# Mutations at a minibinder's interface with an Imm51 family immunity protein

The target was a bacterial Imm51 family immunity protein.

Target sequence: CIWGVMKIETYKPFFVNYDDGDEGTLNLYDWDMESRVSVFESLGREGSGYDWDAIARLLASKMGSEKSRSLHFNSEAGMLSVYGPPEILLVLAEKLHNVFCDEQEIASCVSAMGAA

Starting binder: RSAEEEALELLRRIINYIAERLSADEILSFASADEFADRYLDEIQRVFGPENVSRRDVIQAFYLVRQKYERLAWRAQ

Predicted complex (target, then binder):
Amino acid sequence: CIWGVMKIETYKPFFVNYDDGDEGTLNLYDWDMESRVSVFESLGREGSGYDWDAIARLLASKMGSEKSRSLHFNSEAGMLSVYGPPEILLVLAEKLHNVFCDEQEIASCVSAMGAA
Amino acid sequence: RSAEEEALELLRRIINYIAERLSADEILSFASADEFADRYLDEIQRVFGPENVSRRDVIQAFYLVRQKYERLAWRAQ
């Protein structure tokens, strides 16, 4: 069995899971995206996992090229999914939490994505 | 101790069940988490109790198992 004791940490509604000595995954699921869909729709976006993926990529790019290169983005419409070192994923999850909790931060990220 | 800790422990048990029940190839063959849940929700609920395990719990557990195999494949490249 390759499944050791999995560690799960949350920055609501984002989850980070990892094993000792292994890379982890940062997740956001579609059932947790629903509360922000209307904010995204007001900005011309669907509010899906792809939109959160774009925000996550934006936030990661601001962490520096070394850290952002360590991340692998594998999102779907129904799920934000980022693989990488747990310590970097936890930093990203906290940043994503702050964006999630503040409609103006969502708008700021969407605006920055459009300018790029 | 807490309800949150109990929920996480149950999630870990479901993850382990799925990983022992299906091979990596079988897990990666599903087109979606909904397809997995359609097929395995009843079985998993019988094992852990239908009052304890929702469809969302099964979907989350499936994603975590599949992601482990996807991470391993990605890293092997």

All structures and binding outcomes were computed, and none were measured.

## Around target Trp3

In trial 1, Y69L was predicted to leave the starting design the better binder, so that design remained the template, the best so far and the basis of the next trial. Binder Leu69 still rested on target Trp3, but binder Arg66 lost its salt bridge to target Glu76, and binder Gln67 lost target Asn27 and Met79. The tyrosine may have helped position helix 4.

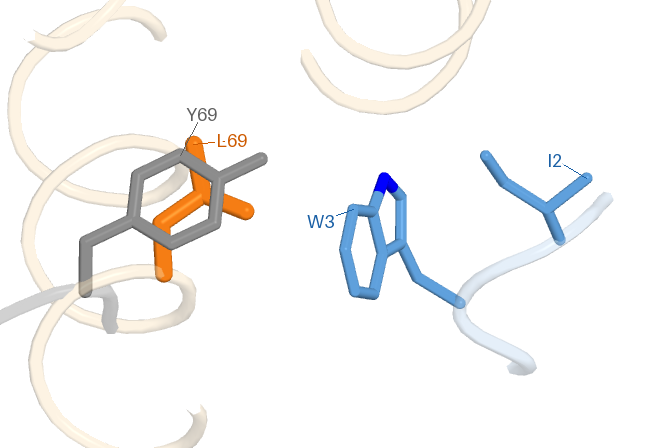
Y69L beside target Ile2 and Trp3, with the old side chain gray, the new one orange and target residues blue. Dashes in these pictures mark polar contacts in a single prediction; the description keeps to bonds found in a majority of the models.

With K68L in trial 2, predicted affinity fell. Binder Lys68, on helix 4, had lain against target Ile2 and Trp3 while pairing with Asp19 and Asp22. Leucine kept only Trp3, suggesting that lysine's charged tip mattered.

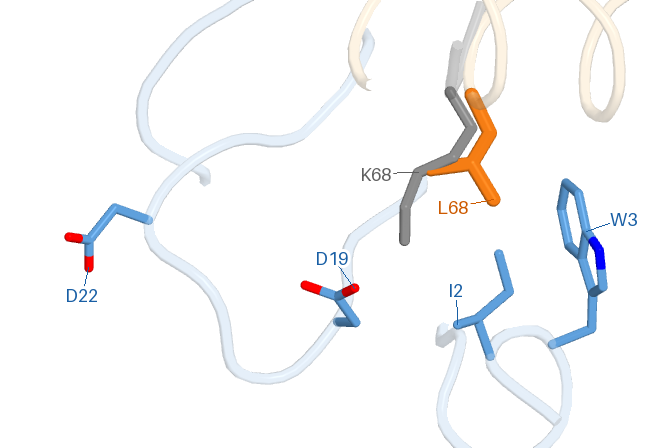
K68L with target Ile2, Trp3, Asp19 and Asp22.

## The target's strands and flanking loops

Introducing E4D+Y63F+R66K+R71Y in trial 3 lowered predicted binding. Binder Asp4 gained a salt bridge to target Lys12, and binder Phe63 preserved its packing. However, binder Lys66 lost target Glu76, and binder Tyr71 lost target Asp22 and Thr25. These polar losses may have outweighed the gain.

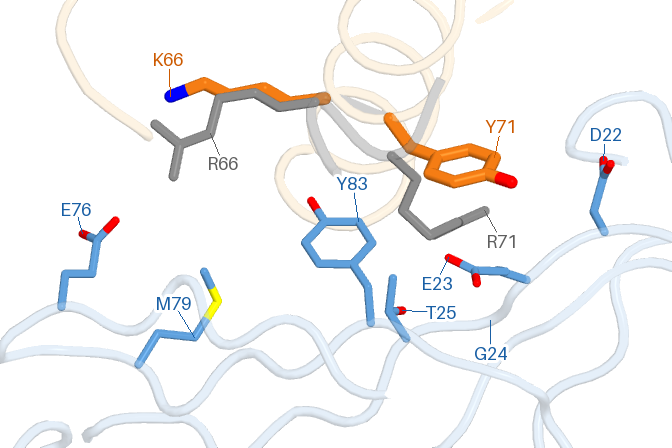
R71Y and R66K with target Asp22, Glu23, Thr25, Glu76 and Tyr83.

Carrying N16E+R66K+E70M+W74A in trial 4, the binder was predicted to bind worse than the template. None of the new side chains held a steady contact. Helix 4 gave up the salt bridge to target Glu76, hydrogen bonds to Asn74 and Tyr83, and packing against Glu23 and His72, any of which could have contributed.

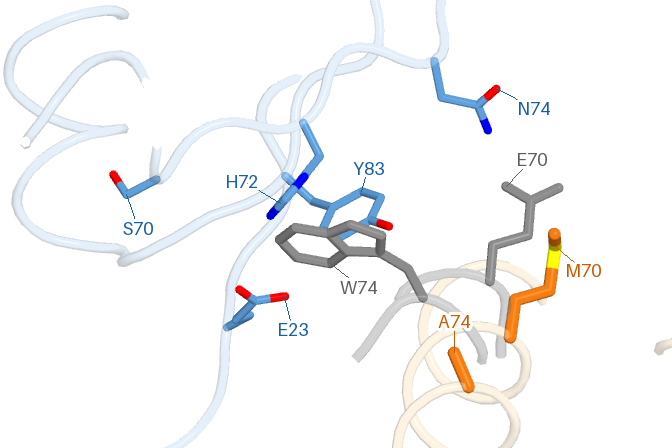
E70M and W74A with target Glu23, His72, Asn74 and Tyr83.

In trial 5, Q67M left the template ahead in predicted binding. Binder Gln67 had hydrogen-bonded to Asn27 and Ser81 on the target's strands. Methionine occupied the site without those bonds, so this polar patch probably preferred an amide.

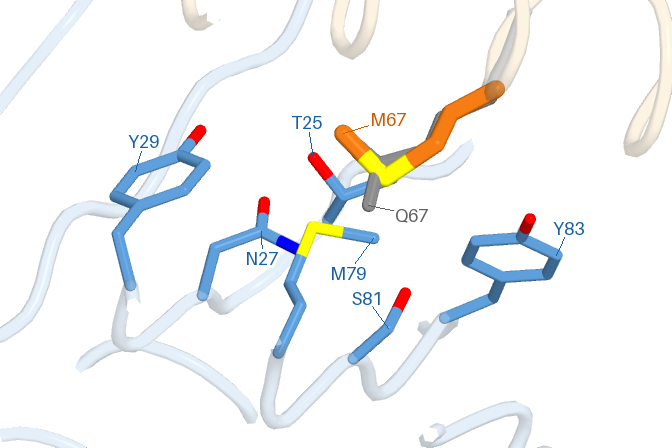
Q67M with target Thr25, Asn27, Met79, Ser81 and Tyr83.

## Target Trp31 and the N-terminal segment

With R56K in trial 6, predicted affinity stayed about where it was, and the template was retained. Both side chains lay against target Trp31, presumably through their aliphatic stems.

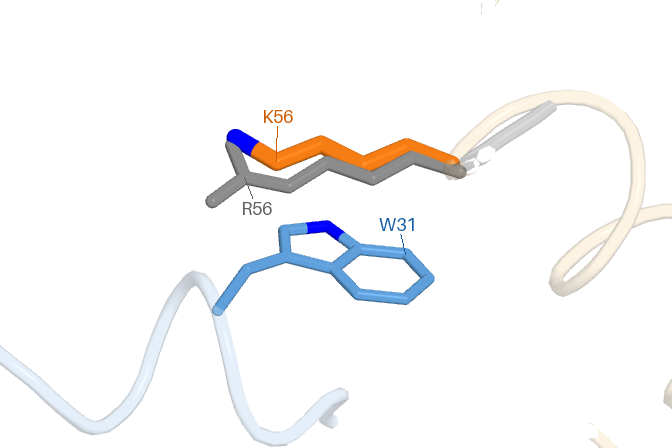
R56K beside target Trp31.

Introducing L8W+R56L+K68E+Y69R in trial 7 sharply lowered predicted binding. Binder Trp8 reached target Phe15 and binder Leu56 kept target Trp31, but binder positions 65, 68 and 69 lost their packing with target Trp3. Binder Glu68 also replaced the salt-bridging lysine with a negative charge near target Asp19 and Asp22, a likely source of repulsion.

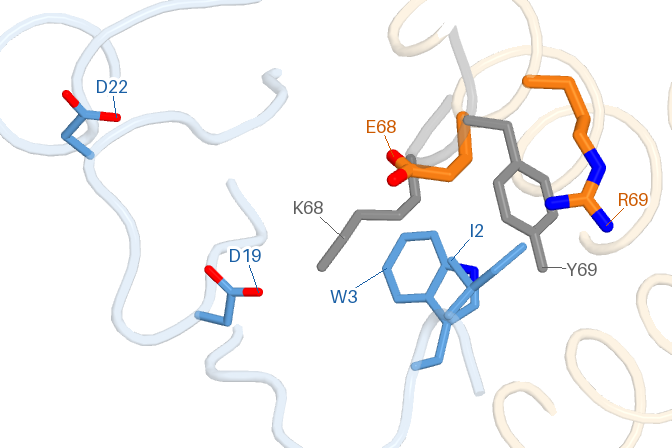
K68E and Y69R with target Ile2, Trp3, Asp19 and Asp22.

Carrying I15V+D25E+R56K+F62Y in trial 8, the binder was predicted to bind better and became the template. Binder Val15, on helix 1, still met target Trp3 and Met6, and binder Lys56 still met target Trp31. Binder positions 25 and 62 had no stable target contact before or after. The contacts did not explain the gain.

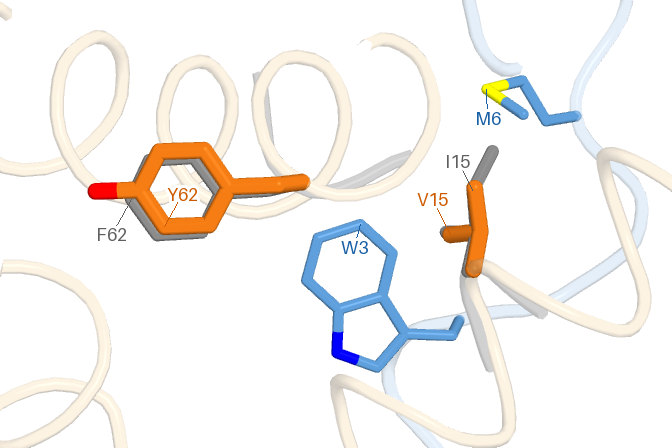
I15V and F62Y with target Trp3 and Met6.

Once N16F+R75K was made in trial 9, the template was outperformed in predicted binding, and both mutations were kept. Binder Asn16 had only grazed target Trp3, whereas phenylalanine settled against it, possibly burying more nonpolar surface. Binder position 75 traded a salt bridge to target Asp22 for packing with Glu23. Neither mutation was tested alone.

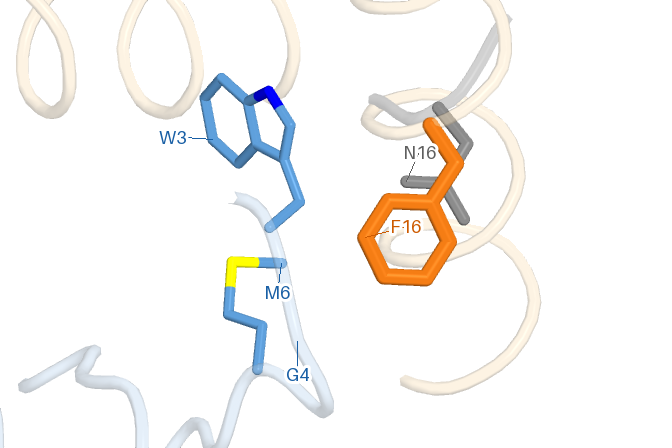
N16F with target Trp3, Gly4 and Met6.

With R12K+I59N in trial 10, predicted affinity was about unchanged, and the pair was not adopted. Binder Lys12 added a hydrogen bond to the backbone of target Met6 and contact with Ile8, while binder Asn59 stayed on target Trp31. Binder Tyr69 lost target Trp3, perhaps offsetting the additions.

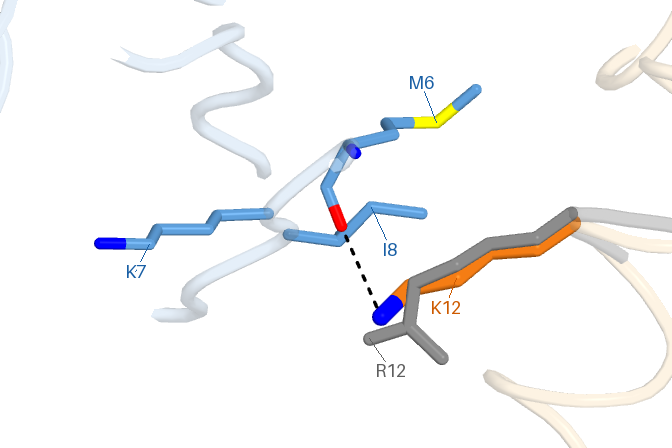
R12K with target Met6, Lys7 and Ile8.

## The binder's N-terminus

Introducing R1M in trial 11 left predicted binding intact, and the template stood. Neither residue at this loop position engaged the target steadily.

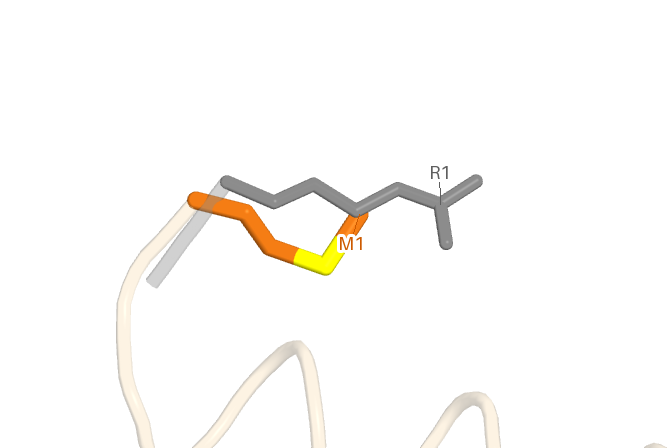
R1M, with no target residue near enough to draw.

## Along binder helix 4

Carrying V15Y+Q60W+R71S+W74R in trial 12, the binder was expected to bind worse than the template. Binder Tyr15 kept its partners, binder Trp60 added target Phe15, and binder Arg74 paired with target Glu23. The short binder Ser71, however, lost target Gly24 and Thr25, and binder Val65 lost target Trp3. The new contacts apparently did not compensate.

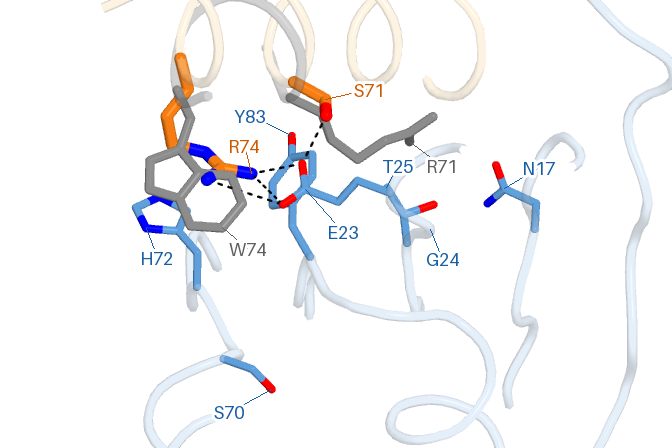
R71S and W74R with target Glu23, Gly24, Thr25, His72 and Tyr83.

In trial 13, K56F+K68N left the template the better predicted binder. Binder Phe56 kept target Trp31 and binder Asn68 kept target Trp3, but the salt bridges to target Asp19 and Asp22 disappeared. As with K68L, the missing charge was a plausible cause.

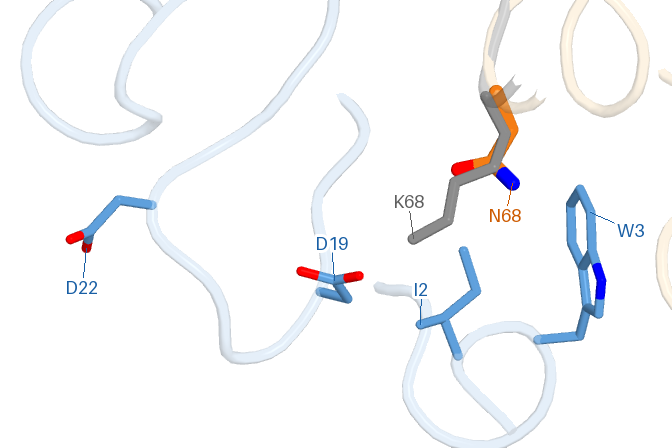
K68N with target Ile2, Trp3, Asp19 and Asp22.

With Y63R in trial 14, modelled affinity dropped. Binder Arg63 still touched target Tyr29 and Met79 and even added a salt bridge to Asp30, but binder Gln67 lost packing with target Thr25 and Tyr83. An aromatic ring probably fitted this largely nonpolar site better than a flexible, charged chain.

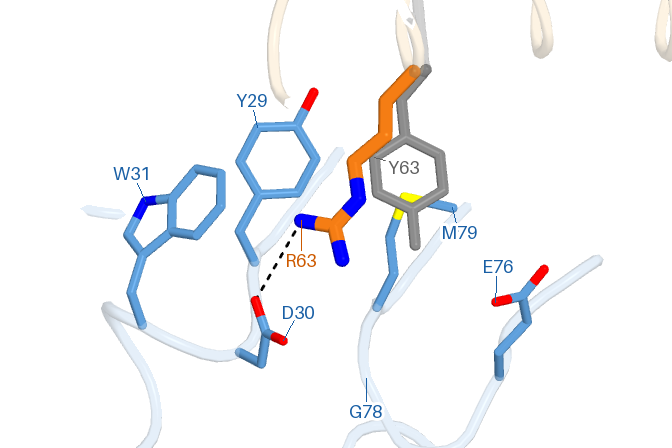
Y63R with target Tyr29, Asp30 and Met79.

## Binder helices 1 and 4 across the target's strands

Introducing L8H in trial 15 raised predicted binding, giving a new template. Histidine, on helix 1, touched target Ile8 as leucine had. Binder Leu11 and Leu64 switched to target Phe15 from Ile8 and Asn17, respectively, and binder Val15 lost target Met6. The benefit may have come indirectly, through this repacking.

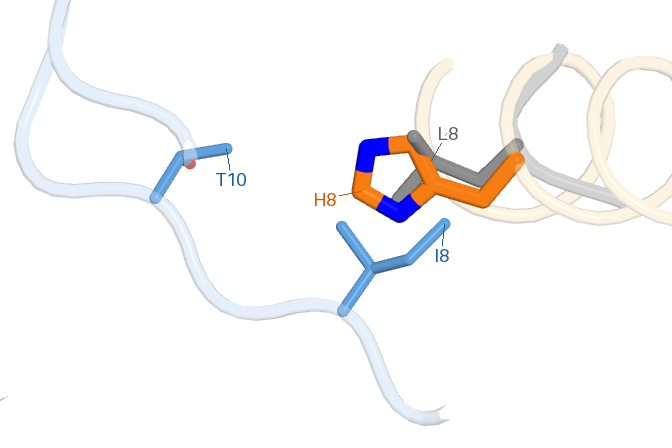
L8H with target Ile8 and Thr10.

Carrying R66K+W74Q in trial 16, the binder was predicted to bind less well than the template. Binder Gln74 lost the tryptophan's contact with target His72. Binder Lys66 again failed to hold target Glu76, suggesting that this salt bridge needed arginine's reach or geometry as well as its charge.

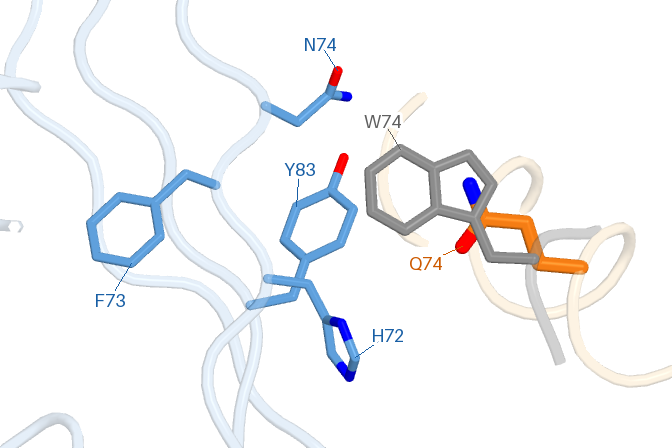
W74Q with target His72, Asn74 and Tyr83.

When H8F+P50A+K56R+Q60K was made in trial 17, the template remained superior in predicted binding. Binder positions 8, 56 and 60 kept their partners, and loop position 50 still had none. Binder Glu4 lost a hydrogen bond to target Thr10, but the contacts otherwise explained little.

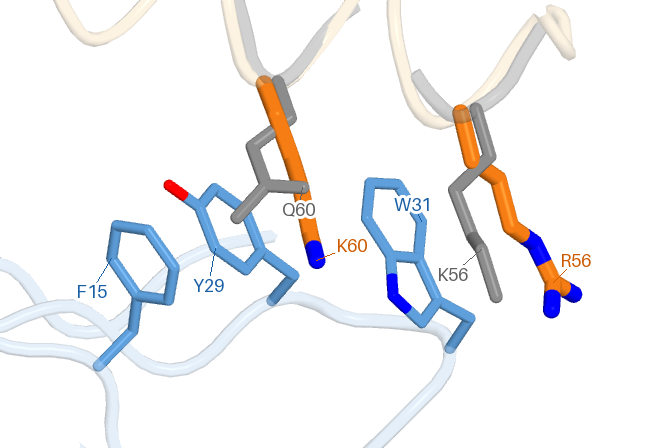
Q60K and K56R with target Phe15, Tyr29 and Trp31.

With L11F+Q60T+L64S+K68M in trial 18, predicted affinity fell steeply. Binder Phe11 broadened its contacts, but binder Ser64 gave up leucine's packing with target Met6 and Phe15. Binder Thr60 lost target Trp31, and binder Met68 could not pair with target Asp19. The nonpolar and electrostatic losses may have added up.

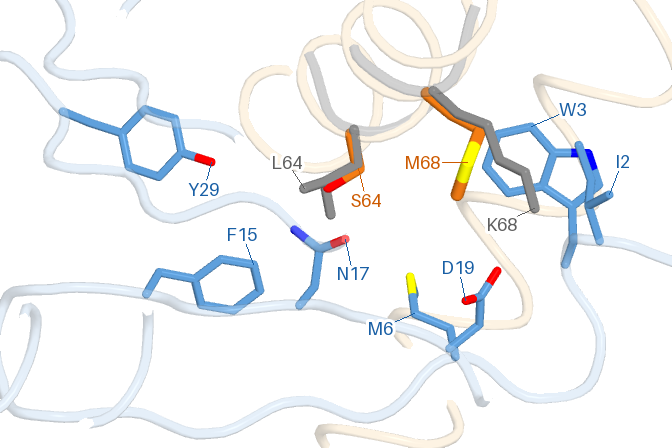
L64S and K68M with target Trp3, Met6, Phe15, Asn17 and Asp19.

Introducing R12T+Q60F+V65A+Y69T in trial 19 greatly lowered predicted binding. The smaller binder Ala65 and Thr69 scarcely reached target Trp3, and binder Thr12 lost the backbone hydrogen bond to target Met6. Binder Phe60 gained target Phe15 as binder Leu11 and Leu64 lost it. Looser packing around target Trp3 probably contributed.

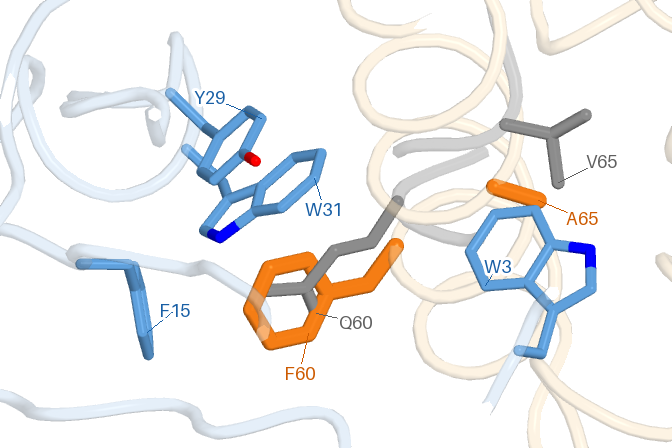
Q60F and V65A with target Trp3, Phe15, Tyr29 and Trp31.

## The whole interface

The best design came from trial 15 and carried L8H+I15V+N16F+D25E+R56K+F62Y+R75K. It was predicted to bind far better than the start, with a confidently modelled interface. In that model, binder Phe16 no longer held a steady target contact, and binder Lys75 paired with target Asp22.

Final binder: RSAEEEAHELLRRIVFYIAERLSAEEILSFASADEFADRYLDEIQRVFGPENVSRKDVIQAYYLVRQKYERLAWKAQ

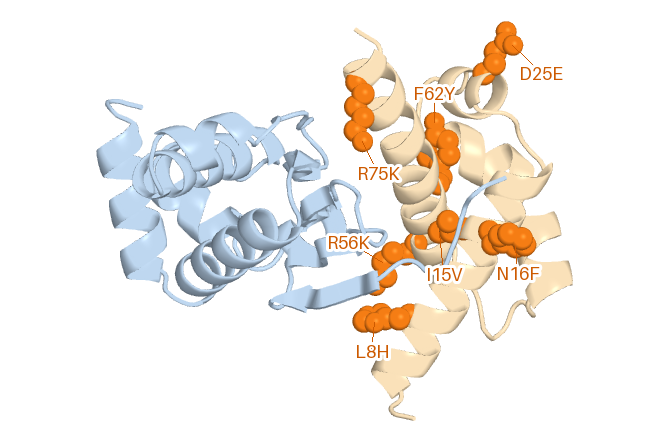
The final complex, with the target pale blue, the binder pale orange and side chains that differ from the start as orange spheres.

The predictions favored nonpolar packing against the target's aromatic residues. Binder Val15, Ala19, Val65, Lys68 and Tyr69 surrounded target Trp3, and binder Leu11 and Leu64 covered target Phe15. Binder Lys56, Ile59 and Gln60 met target Trp31, while an aromatic ring at binder position 63 suited target Tyr29 and Met79. Histidine was preferred to leucine at binder position 8.

They also favored specific polar partners: binder Lys68 for target Asp19, binder Gln67 for target Asn27 and Ser81, and, on evidence from combined mutations only, binder Arg66 for target Glu76. Similar evidence supported binder Glu70, Arg71 and Trp74 around target Thr25, His72, Asn74 and Tyr83.

The predictions argued against neutralizing or reversing the charge at binder position 68, removing the amide at 67, or shrinking the side chains at 64, 65 and 69, although 64 and 65 were never changed alone. A new salt bridge or larger ring did not improve predicted binding in the trials that also stripped away key contacts of helix 4.